Engineer: One tryptophan stands out in the patch this nanobody should cover: a broad aromatic surface with greasy neighbours, and lysines and an arginine not far off. The target is a DUF5666 domain-containing protein. What does such a surface want from a binder? Here are the two chains, each numbered sequentially from its first residue.

Target: MTSRLKFTASVLAGGLLALSTGIAAHAADTVRVRGKIESFHGSTLVVKTREGETAKITLKDGWKPSSLAKASVDAIKPGDFVGVTSIPTADGKNGAVEVLIFPAAMKGTGEGSYAWDLQPNSTMTNATVANAVKSVNGHSLTLTYKGGEKVISIADGTPIVTTAPATEADLKPGATVFVPSQKADDGTLSSSRVVAGKNGVEPPM
Starting nanobody: QVQLQESGGGLVQAGGSLRLSCAASGSKSDLLGAGWYRQAPGKQREFVAISFLFGDMPAGSVKGRFTISRDNAKNTVYLQMNSLEPEDTAVYYCNVIPESDKYWGQGTQVTVSA

In silico complex, binder last:
Amino acid sequence: MTSRLKFTASVLAGGLLALSTGIAAHAADTVRVRGKIESFHGSTLVVKTREGETAKITLKDGWKPSSLAKASVDAIKPGDFVGVTSIPTADGKNGAVEVLIFPAAMKGTGEGSYAWDLQPNSTMTNATVANAVKSVNGHSLTLTYKGGEKVISIADGTPIVTTAPATEADLKPGATVFVPSQKADDGTLSSSRVVAGKNGVEPPM
Amino acid sequence: QVQLQESGGGLVQAGGSLRLSCAASGSKSDLLGAGWYRQAPGKQREFVAISFLFGDMPAGSVKGRFTISRDNAKNTVYLQMNSLEPEDTAVYYCNVIPESDKYWGQGTQVTVSA
């Protein structure tokens, strides 16, 4: 027996590192379901969509309810982290459709600007407020994020919300919900979160 | 109170895949948000992916390659990283936000060789 075979076996130990790689997974399609609860039984949530369709959503183990509280646009200050859905306005500017004020602990989380599906040509921008200006015609925010800067106008009456606690008891038939869902290749929908309307505040996103 | 343990990092060749895990303990499972961040040498910590009210969203720079997910039964957050590039080399940190405070893990090293 030659000791030279022992040295070549040590090179094969490096091949065991390939077994530590995880199984590759593919990204699922995102579908955002907006509507009113028809039924909720077990893990199955049925929603009558704002488009008049019926969506059947499987809630994954450990899913969480959330809700929203009304906030004042005057509560928005430089340094705050916000999520703004906006659309182009006729004057070539950006107008807010809704504003979410993130908890301070979420600052920088999900930062960026993304195509959104609340309305045609809508954009979701998650960003830090660099400047907030009041005028007789409403408010204007300067938002900064990695990759850009936006100026967004906020007309009077624009929904402004923050997060609030919720429980499964808030998920009754007739409740307005926003359900960010994953669509599988077979067309089935699943979700880990349901954002429910509470105390007259409906999800505006 | 809330303690986070990341795992799943390591050395991988370009084009490879890794799955990072972040196990949370001491939480009542009231996670408002969860996320992944990374810090490369000499750079600021940067956003990678979030799970929040809007659903699960990767950063634009890793969209189509990285996917965040949760297993709330195990109180665990995942980051699936595919098509890895040398520029993805960094320490990866998870965070969770139960209500008002953000909790961070200690980080896990990901090294992508050419």

Analyst: Let us take the mutations trial by trial, each against the best design so far, the baseline. Structures and outcomes alike are computed, not measured: each verdict on binding reflects how a structure prediction model scored the interface.

Engineer: Start in CDR2, with phenylalanine in place of Met57. How does it do?

Analyst: It scores below the baseline, which stays as it was. The binder's Met57 rests against the target's Tyr114. Phe57 is not placed with any confidence, so the contacts cannot say why the prediction falls.

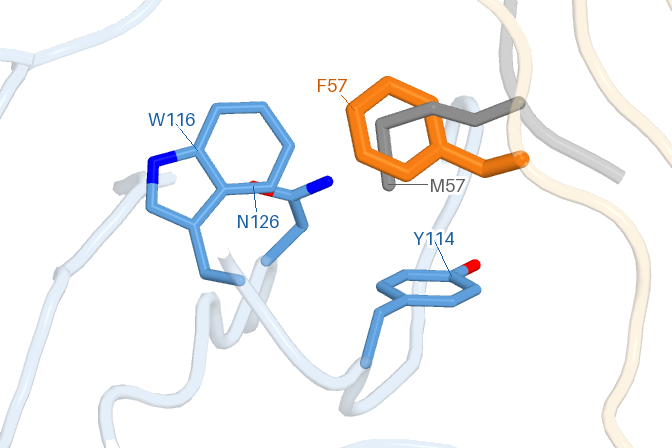
Close-up of phenylalanine in place of Met57 (old side chain gray, new one orange) near the target's Tyr114, Trp116 and Asn126 (blue). Each close-up shows one of several predicted models, with close polar atoms joined by dashes; the description keeps to bonds found in a majority of the models.

Engineer: Next come three mutations together: phenylalanine in place of Leu53, phenylalanine in place of Met57, and valine in place of Ile97 in CDR3.

Analyst: This trio scores above the baseline, and all three carry forward. Leu53 touched only the target's Val195, whereas Phe53 covers Ser66, Leu68, Thr163 and Val195. Phe57 now reaches Tyr114, Trp116 and Met124, and Val97 keeps Ile97's contacts with Ala105 and Met106. The wider aromatic coverage probably helps, but the trial cannot divide the credit.

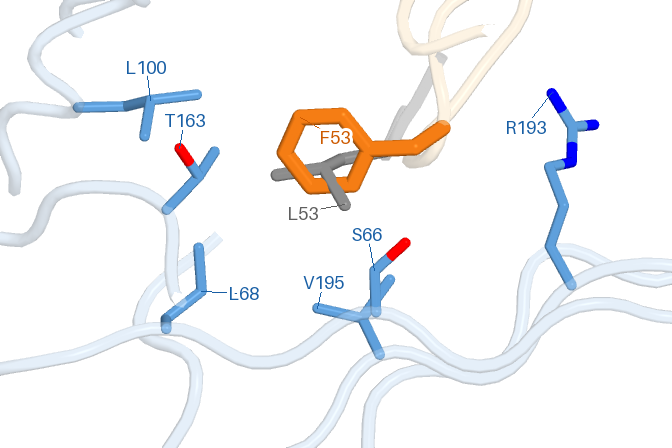
Close-up of phenylalanine in place of Leu53, with the target's Ser66, Leu68, Leu100, Thr163, Arg193 and Val195.

Engineer: Now alanine in place of Ser51, aspartate in place of Phe54, and arginine in place of Lys102. The first two are in CDR2, the third in CDR3.

Analyst: That set scores far below the baseline, so none is kept. Ser51 had a hydrogen bond to the target's Arg193. Phe54 lay against Leu100, Phe102, Trp116 and Phe178, and Lys102 hydrogen-bonded to Thr109 and the backbone of Lys107. None of the replacements is placed confidently. An acid among those hydrophobic side chains is a likely problem, though the trial does not isolate it.

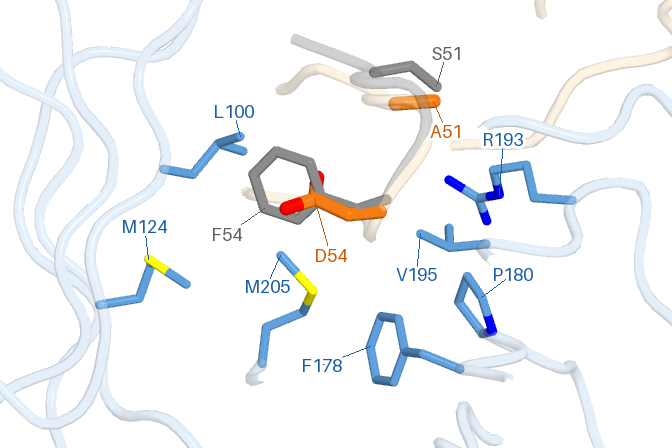
Close-up of aspartate in place of Phe54 and alanine in place of Ser51, with the target's Leu100, Met124, Phe178, Pro180, Arg193, Val195 and Met205.

Engineer: What about leucine in place of Phe53, along with aspartate in place of Ser100 in CDR3?

Analyst: The pair scores far below the baseline and is dropped. Phe53's broad contact shrinks to glancing touches by Leu53, and the whole pose shifts. Asp100 only grazes the target's Ala105, as Ser100 did. Leucine's smaller surface may be part of the reason, but the two mutations came together.

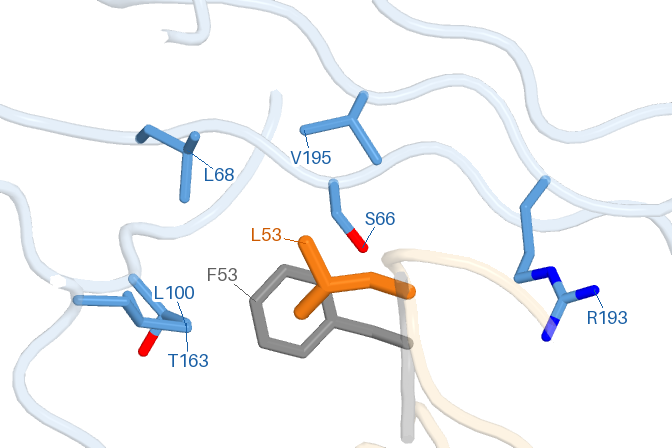
Close-up of leucine in place of Phe53, with the target's Ser66, Leu68, Leu100, Thr163, Arg193 and Val195.

Engineer: And leucine in place of Phe52, with threonine in place of Ser100?

Analyst: Both carry forward, because the pair scores above the baseline. Phe52 packed against the target's Phe102, Met106 and Thr109. Leu52 keeps only Phe102, plus the hydrogen bond from its backbone to Arg193. Thr100 still just grazes Ala105. Elsewhere, the binder's Phe53 gains Leu100, and Lys102 gains Ala105 and Met106. Those gains may outweigh the local loss, but neither mutation can claim them.

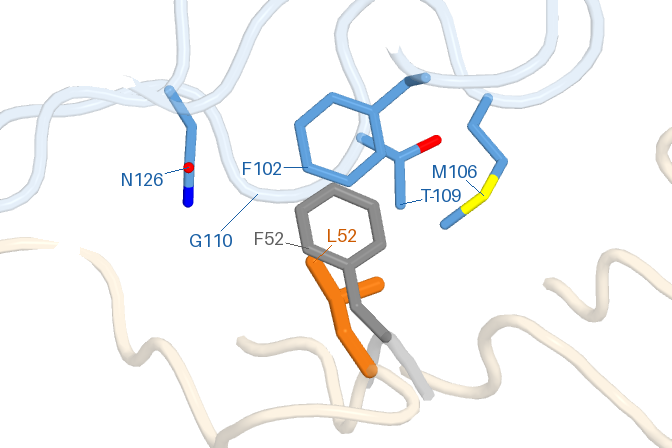
Close-up of leucine in place of Phe52, with the target's Phe102, Met106, Thr109, Gly110 and Asn126.

Engineer: Move to CDR3, with tyrosine in place of Glu99.

Analyst: It scores level with the baseline, which stands. Glu99 skims the target's Pro103 and Ala105. Tyr99 skims those and also Thr163, Ala164 and Pro165. Such light touches probably count for little.

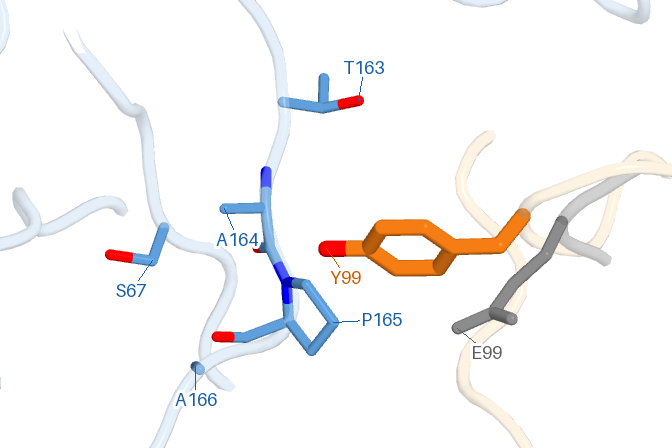
Close-up of tyrosine in place of Glu99, with the target's Ser67, Thr163, Ala164, Pro165 and Ala166.

Engineer: Then tyrosine in place of Pro58, at the end of CDR2?

Analyst: Tyr58 scores above the baseline and is carried forward. Its own contacts do not explain this, since both residues only brush the target's Tyr114. Elsewhere, the binder's Phe53 gains Phe102, while Lys102 loses its packing on Ala105 and Met106.

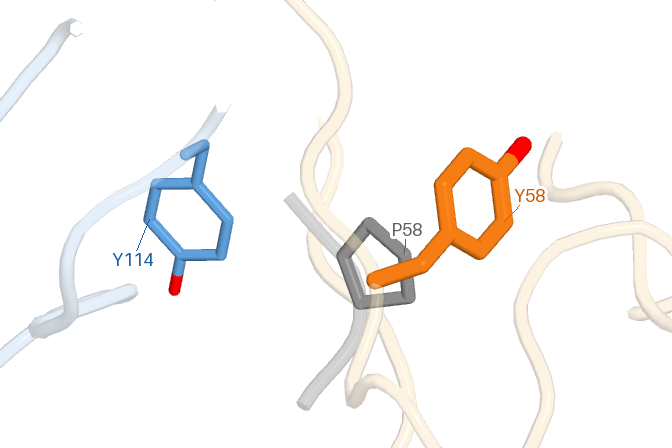
Close-up of tyrosine in place of Pro58, with the target's Tyr114.

Engineer: Back to position 99, this time histidine in place of Glu99.

Analyst: No real change: it scores about the same as the baseline, which is kept. Glu99 and His99 each make only slight contact with the target's Ala105, so there is little here for the side chain to alter.

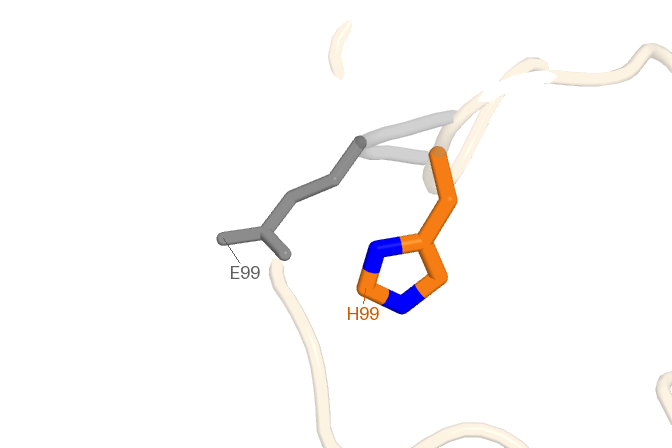
Close-up of histidine in place of Glu99, with no target residue close enough to be drawn.

Engineer: How does arginine in place of Phe53 fare?

Analyst: It scores far below the baseline and is rejected. Phe53 packs on the target's Ser66, Leu100, Phe102, Met106, Thr163 and Val195, but Arg53 keeps only Ser66. The pose shifts, and the binder's Phe54 swaps Phe102, Trp116 and Met124 for Leu68, Thr163 and Val195. A charged side chain is likely a poor match for this mostly nonpolar surface. Here the mutation stands alone, so the effect belongs to position 53.

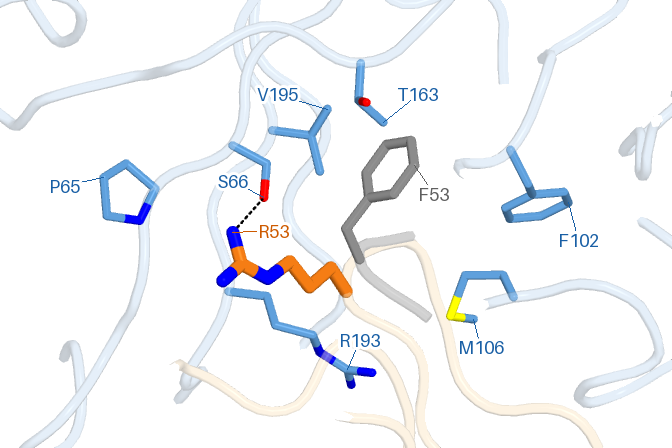
Close-up of arginine in place of Phe53, with the target's Pro65, Ser66, Phe102, Met106, Thr163, Arg193 and Val195.

Engineer: Three at once again: valine in place of Leu31 in CDR1, phenylalanine in place of Leu52, and leucine in place of Glu99.

Analyst: The trio scores far below the baseline, and none is kept. Residue 31 has no steady contact before or after, and residue 99 only grazes the target's Ala105 either way. Phe52 keeps Leu52's contacts and even adds Thr109. Yet the pose shifts and the binder's Phe53 loses Phe102. The contacts do not account for so large a drop.

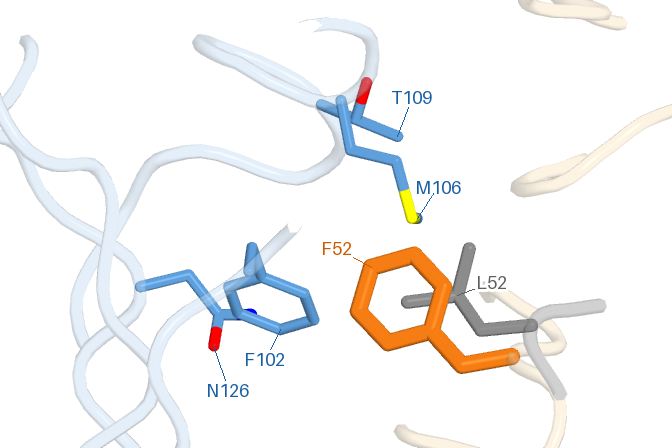
Close-up of phenylalanine in place of Leu52, with the target's Phe102, Met106, Thr109 and Asn126.

Engineer: Try tryptophan in place of Tyr58.

Analyst: Trp58 scores on a par with the baseline, so Tyr58 remains. The pose shifts, but either residue merely brushes the target's Tyr114. The extra bulk seems to find nothing firm to cover.

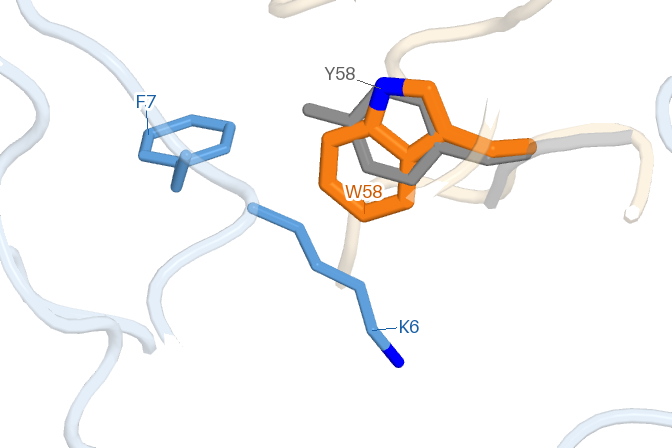
Close-up of tryptophan in place of Tyr58, with the target's Lys6 and Phe7.

Engineer: And threonine in place of Pro98, in CDR3?

Analyst: It scores above the baseline and carries forward. Pro98 had no steady contact, and Thr98 only grazes the target's Ala105. The larger changes lie elsewhere. The side chain of the binder's Tyr37 now hydrogen-bonds to the backbone of Gly108 and Gly110, and Glu99 packs on Pro103, while Ile50 loses Gly110. The new hydrogen bonds may help, though the contacts do not show how residue 98 brings them about.

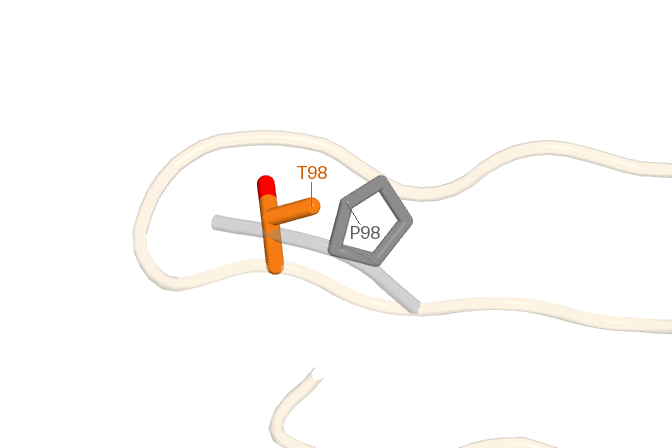
Close-up of threonine in place of Pro98, with no target residue close enough to be drawn.

Engineer: Next, glutamate in place of Asp30 in CDR1, methionine in place of Ser51, and leucine in place of Phe57.

Analyst: Together they score below the baseline, which is unchanged. Glu30 still lies against the target's Lys64 but loses Asp30's salt bridge. Met51 gives up the hydrogen bond to Arg193. Leu57 holds Tyr114 but not Trp116 or Met124. Lost polar bonds and lost aromatic surface could each contribute, and the trial cannot rank them.

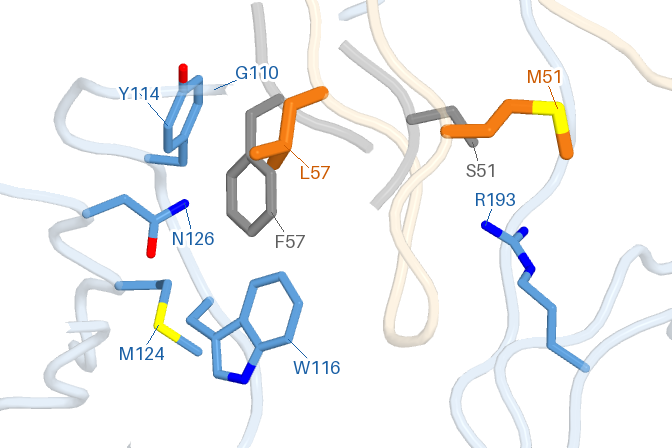
Close-up of leucine in place of Phe57 and methionine in place of Ser51, with the target's Gly110, Tyr114, Trp116, Met124, Asn126 and Arg193.

Engineer: What of glutamine in place of Val97 and phenylalanine in place of Lys102?

Analyst: The pair scores below the baseline and goes no further. Gln97 keeps the target's Met106 and Thr109 but loses Ala105. Lys102 hydrogen-bonded to Thr109 and the backbone of Lys107, while the binder's new Phe102 only grazes Ala105. A phenylalanine side chain cannot replace those hydrogen bonds, a probable cost, though both mutations may matter.

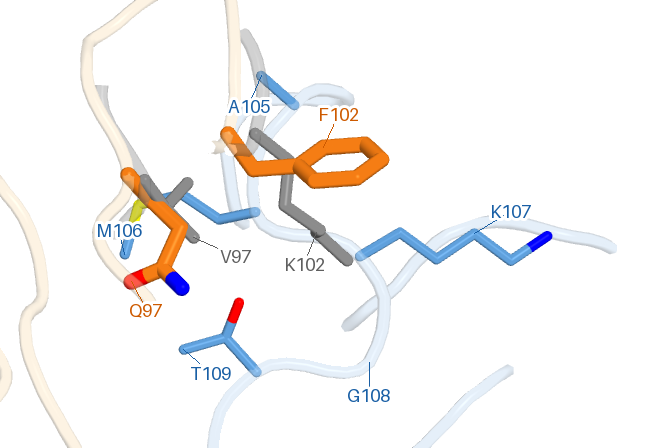
Close-up of glutamine in place of Val97 and phenylalanine in place of Lys102, with the target's Ala105, Met106, Lys107, Gly108 and Thr109.

Engineer: Now serine in place of Asp56, in CDR2.

Analyst: It scores much the same as the baseline, and Asp56 stays. Asp56 forms a salt bridge with the target's Arg193, and Ser56 has no steady contact. However, the binder's Asp30 turns from Lys64 to Arg193, which may make up for the missing charge.

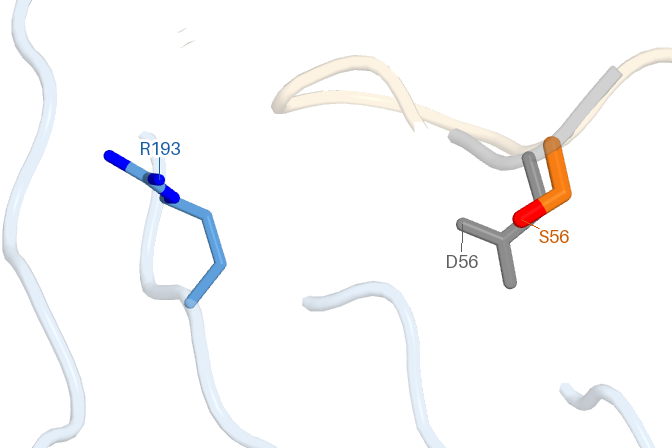
Close-up of serine in place of Asp56, with the target's Arg193.

Engineer: And arginine in place of Lys102, on its own?

Analyst: Arg102 scores level with the baseline, so Lys102 is retained. It keeps the hydrogen bonds to the target's Thr109 and the backbone of Lys107, and adds the backbone of Ala105 and Met106. Both side chains are long and positively charged, which probably explains why they are interchangeable here.

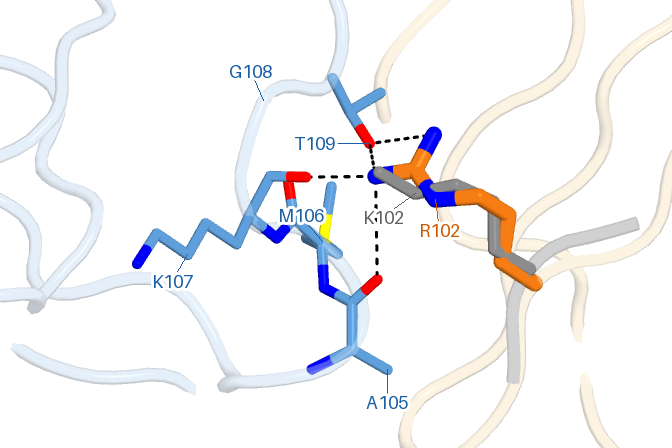
Close-up of arginine in place of Lys102, with the target's Ala105, Met106, Lys107, Gly108 and Thr109.

Engineer: Which design stands at the end?

Analyst: The one reached with threonine at position 98. Against the start it carries Leu52, Phe53, Phe57, Tyr58, Val97, Thr98 and Thr100. It scores far above the starting design, with a confidently predicted interface, though whether it really binds is unknown.

Final design: QVQLQESGGGLVQAGGSLRLSCAASGSKSDLLGAGWYRQAPGKQREFVAISLFFGDFYAGSVKGRFTISRDNAKNTVYLQMNSLEPEDTAVYYCNVVTETDKYWGQGTQVTVSA

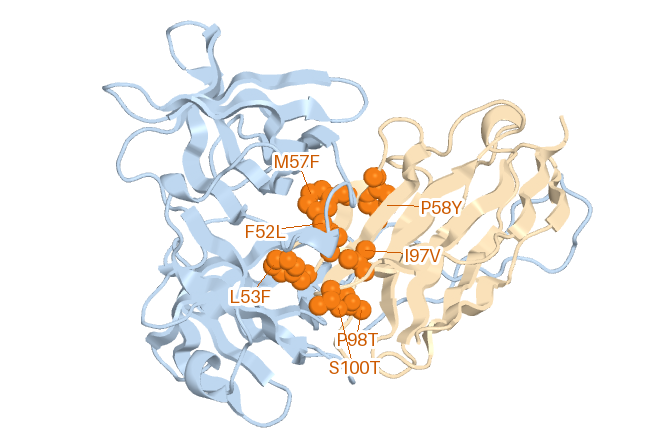
The whole final complex, target pale blue and binder pale orange, with side chains that differ from the start as orange spheres.

Engineer: So what does this target want from a binder?

Analyst: Above all, the predictions favor phenylalanine at position 53, spread over the target's Ser66, Leu68, Leu100 and Thr163. Arginine there fails on its own, and leucine fails alongside another mutation. Phe54 and Phe57 extend that aromatic surface across Trp116 and Met124. Avoiding an acid at 54 is sensible but untested alone, and Phe57 helped only in company, not by itself on the starting design. At 52, leucine looks preferable to phenylalanine, again only from grouped mutations.

Around this core, polar partners suit the charged residues. Keep Ser51 for Arg193 and Asp30 for Lys64, though their replacements were only tried in groups. Asp56 also pairs with Arg193, but serine is tolerated. At 102, use lysine or arginine, and be wary of phenylalanine. At 97, a small hydrophobic valine seems safer than glutamine.

Position 99 is forgiving, with tyrosine and histidine both scoring level with glutamate. Tyr58 and Thr98 are favored over the original prolines, for reasons their own contacts leave unclear.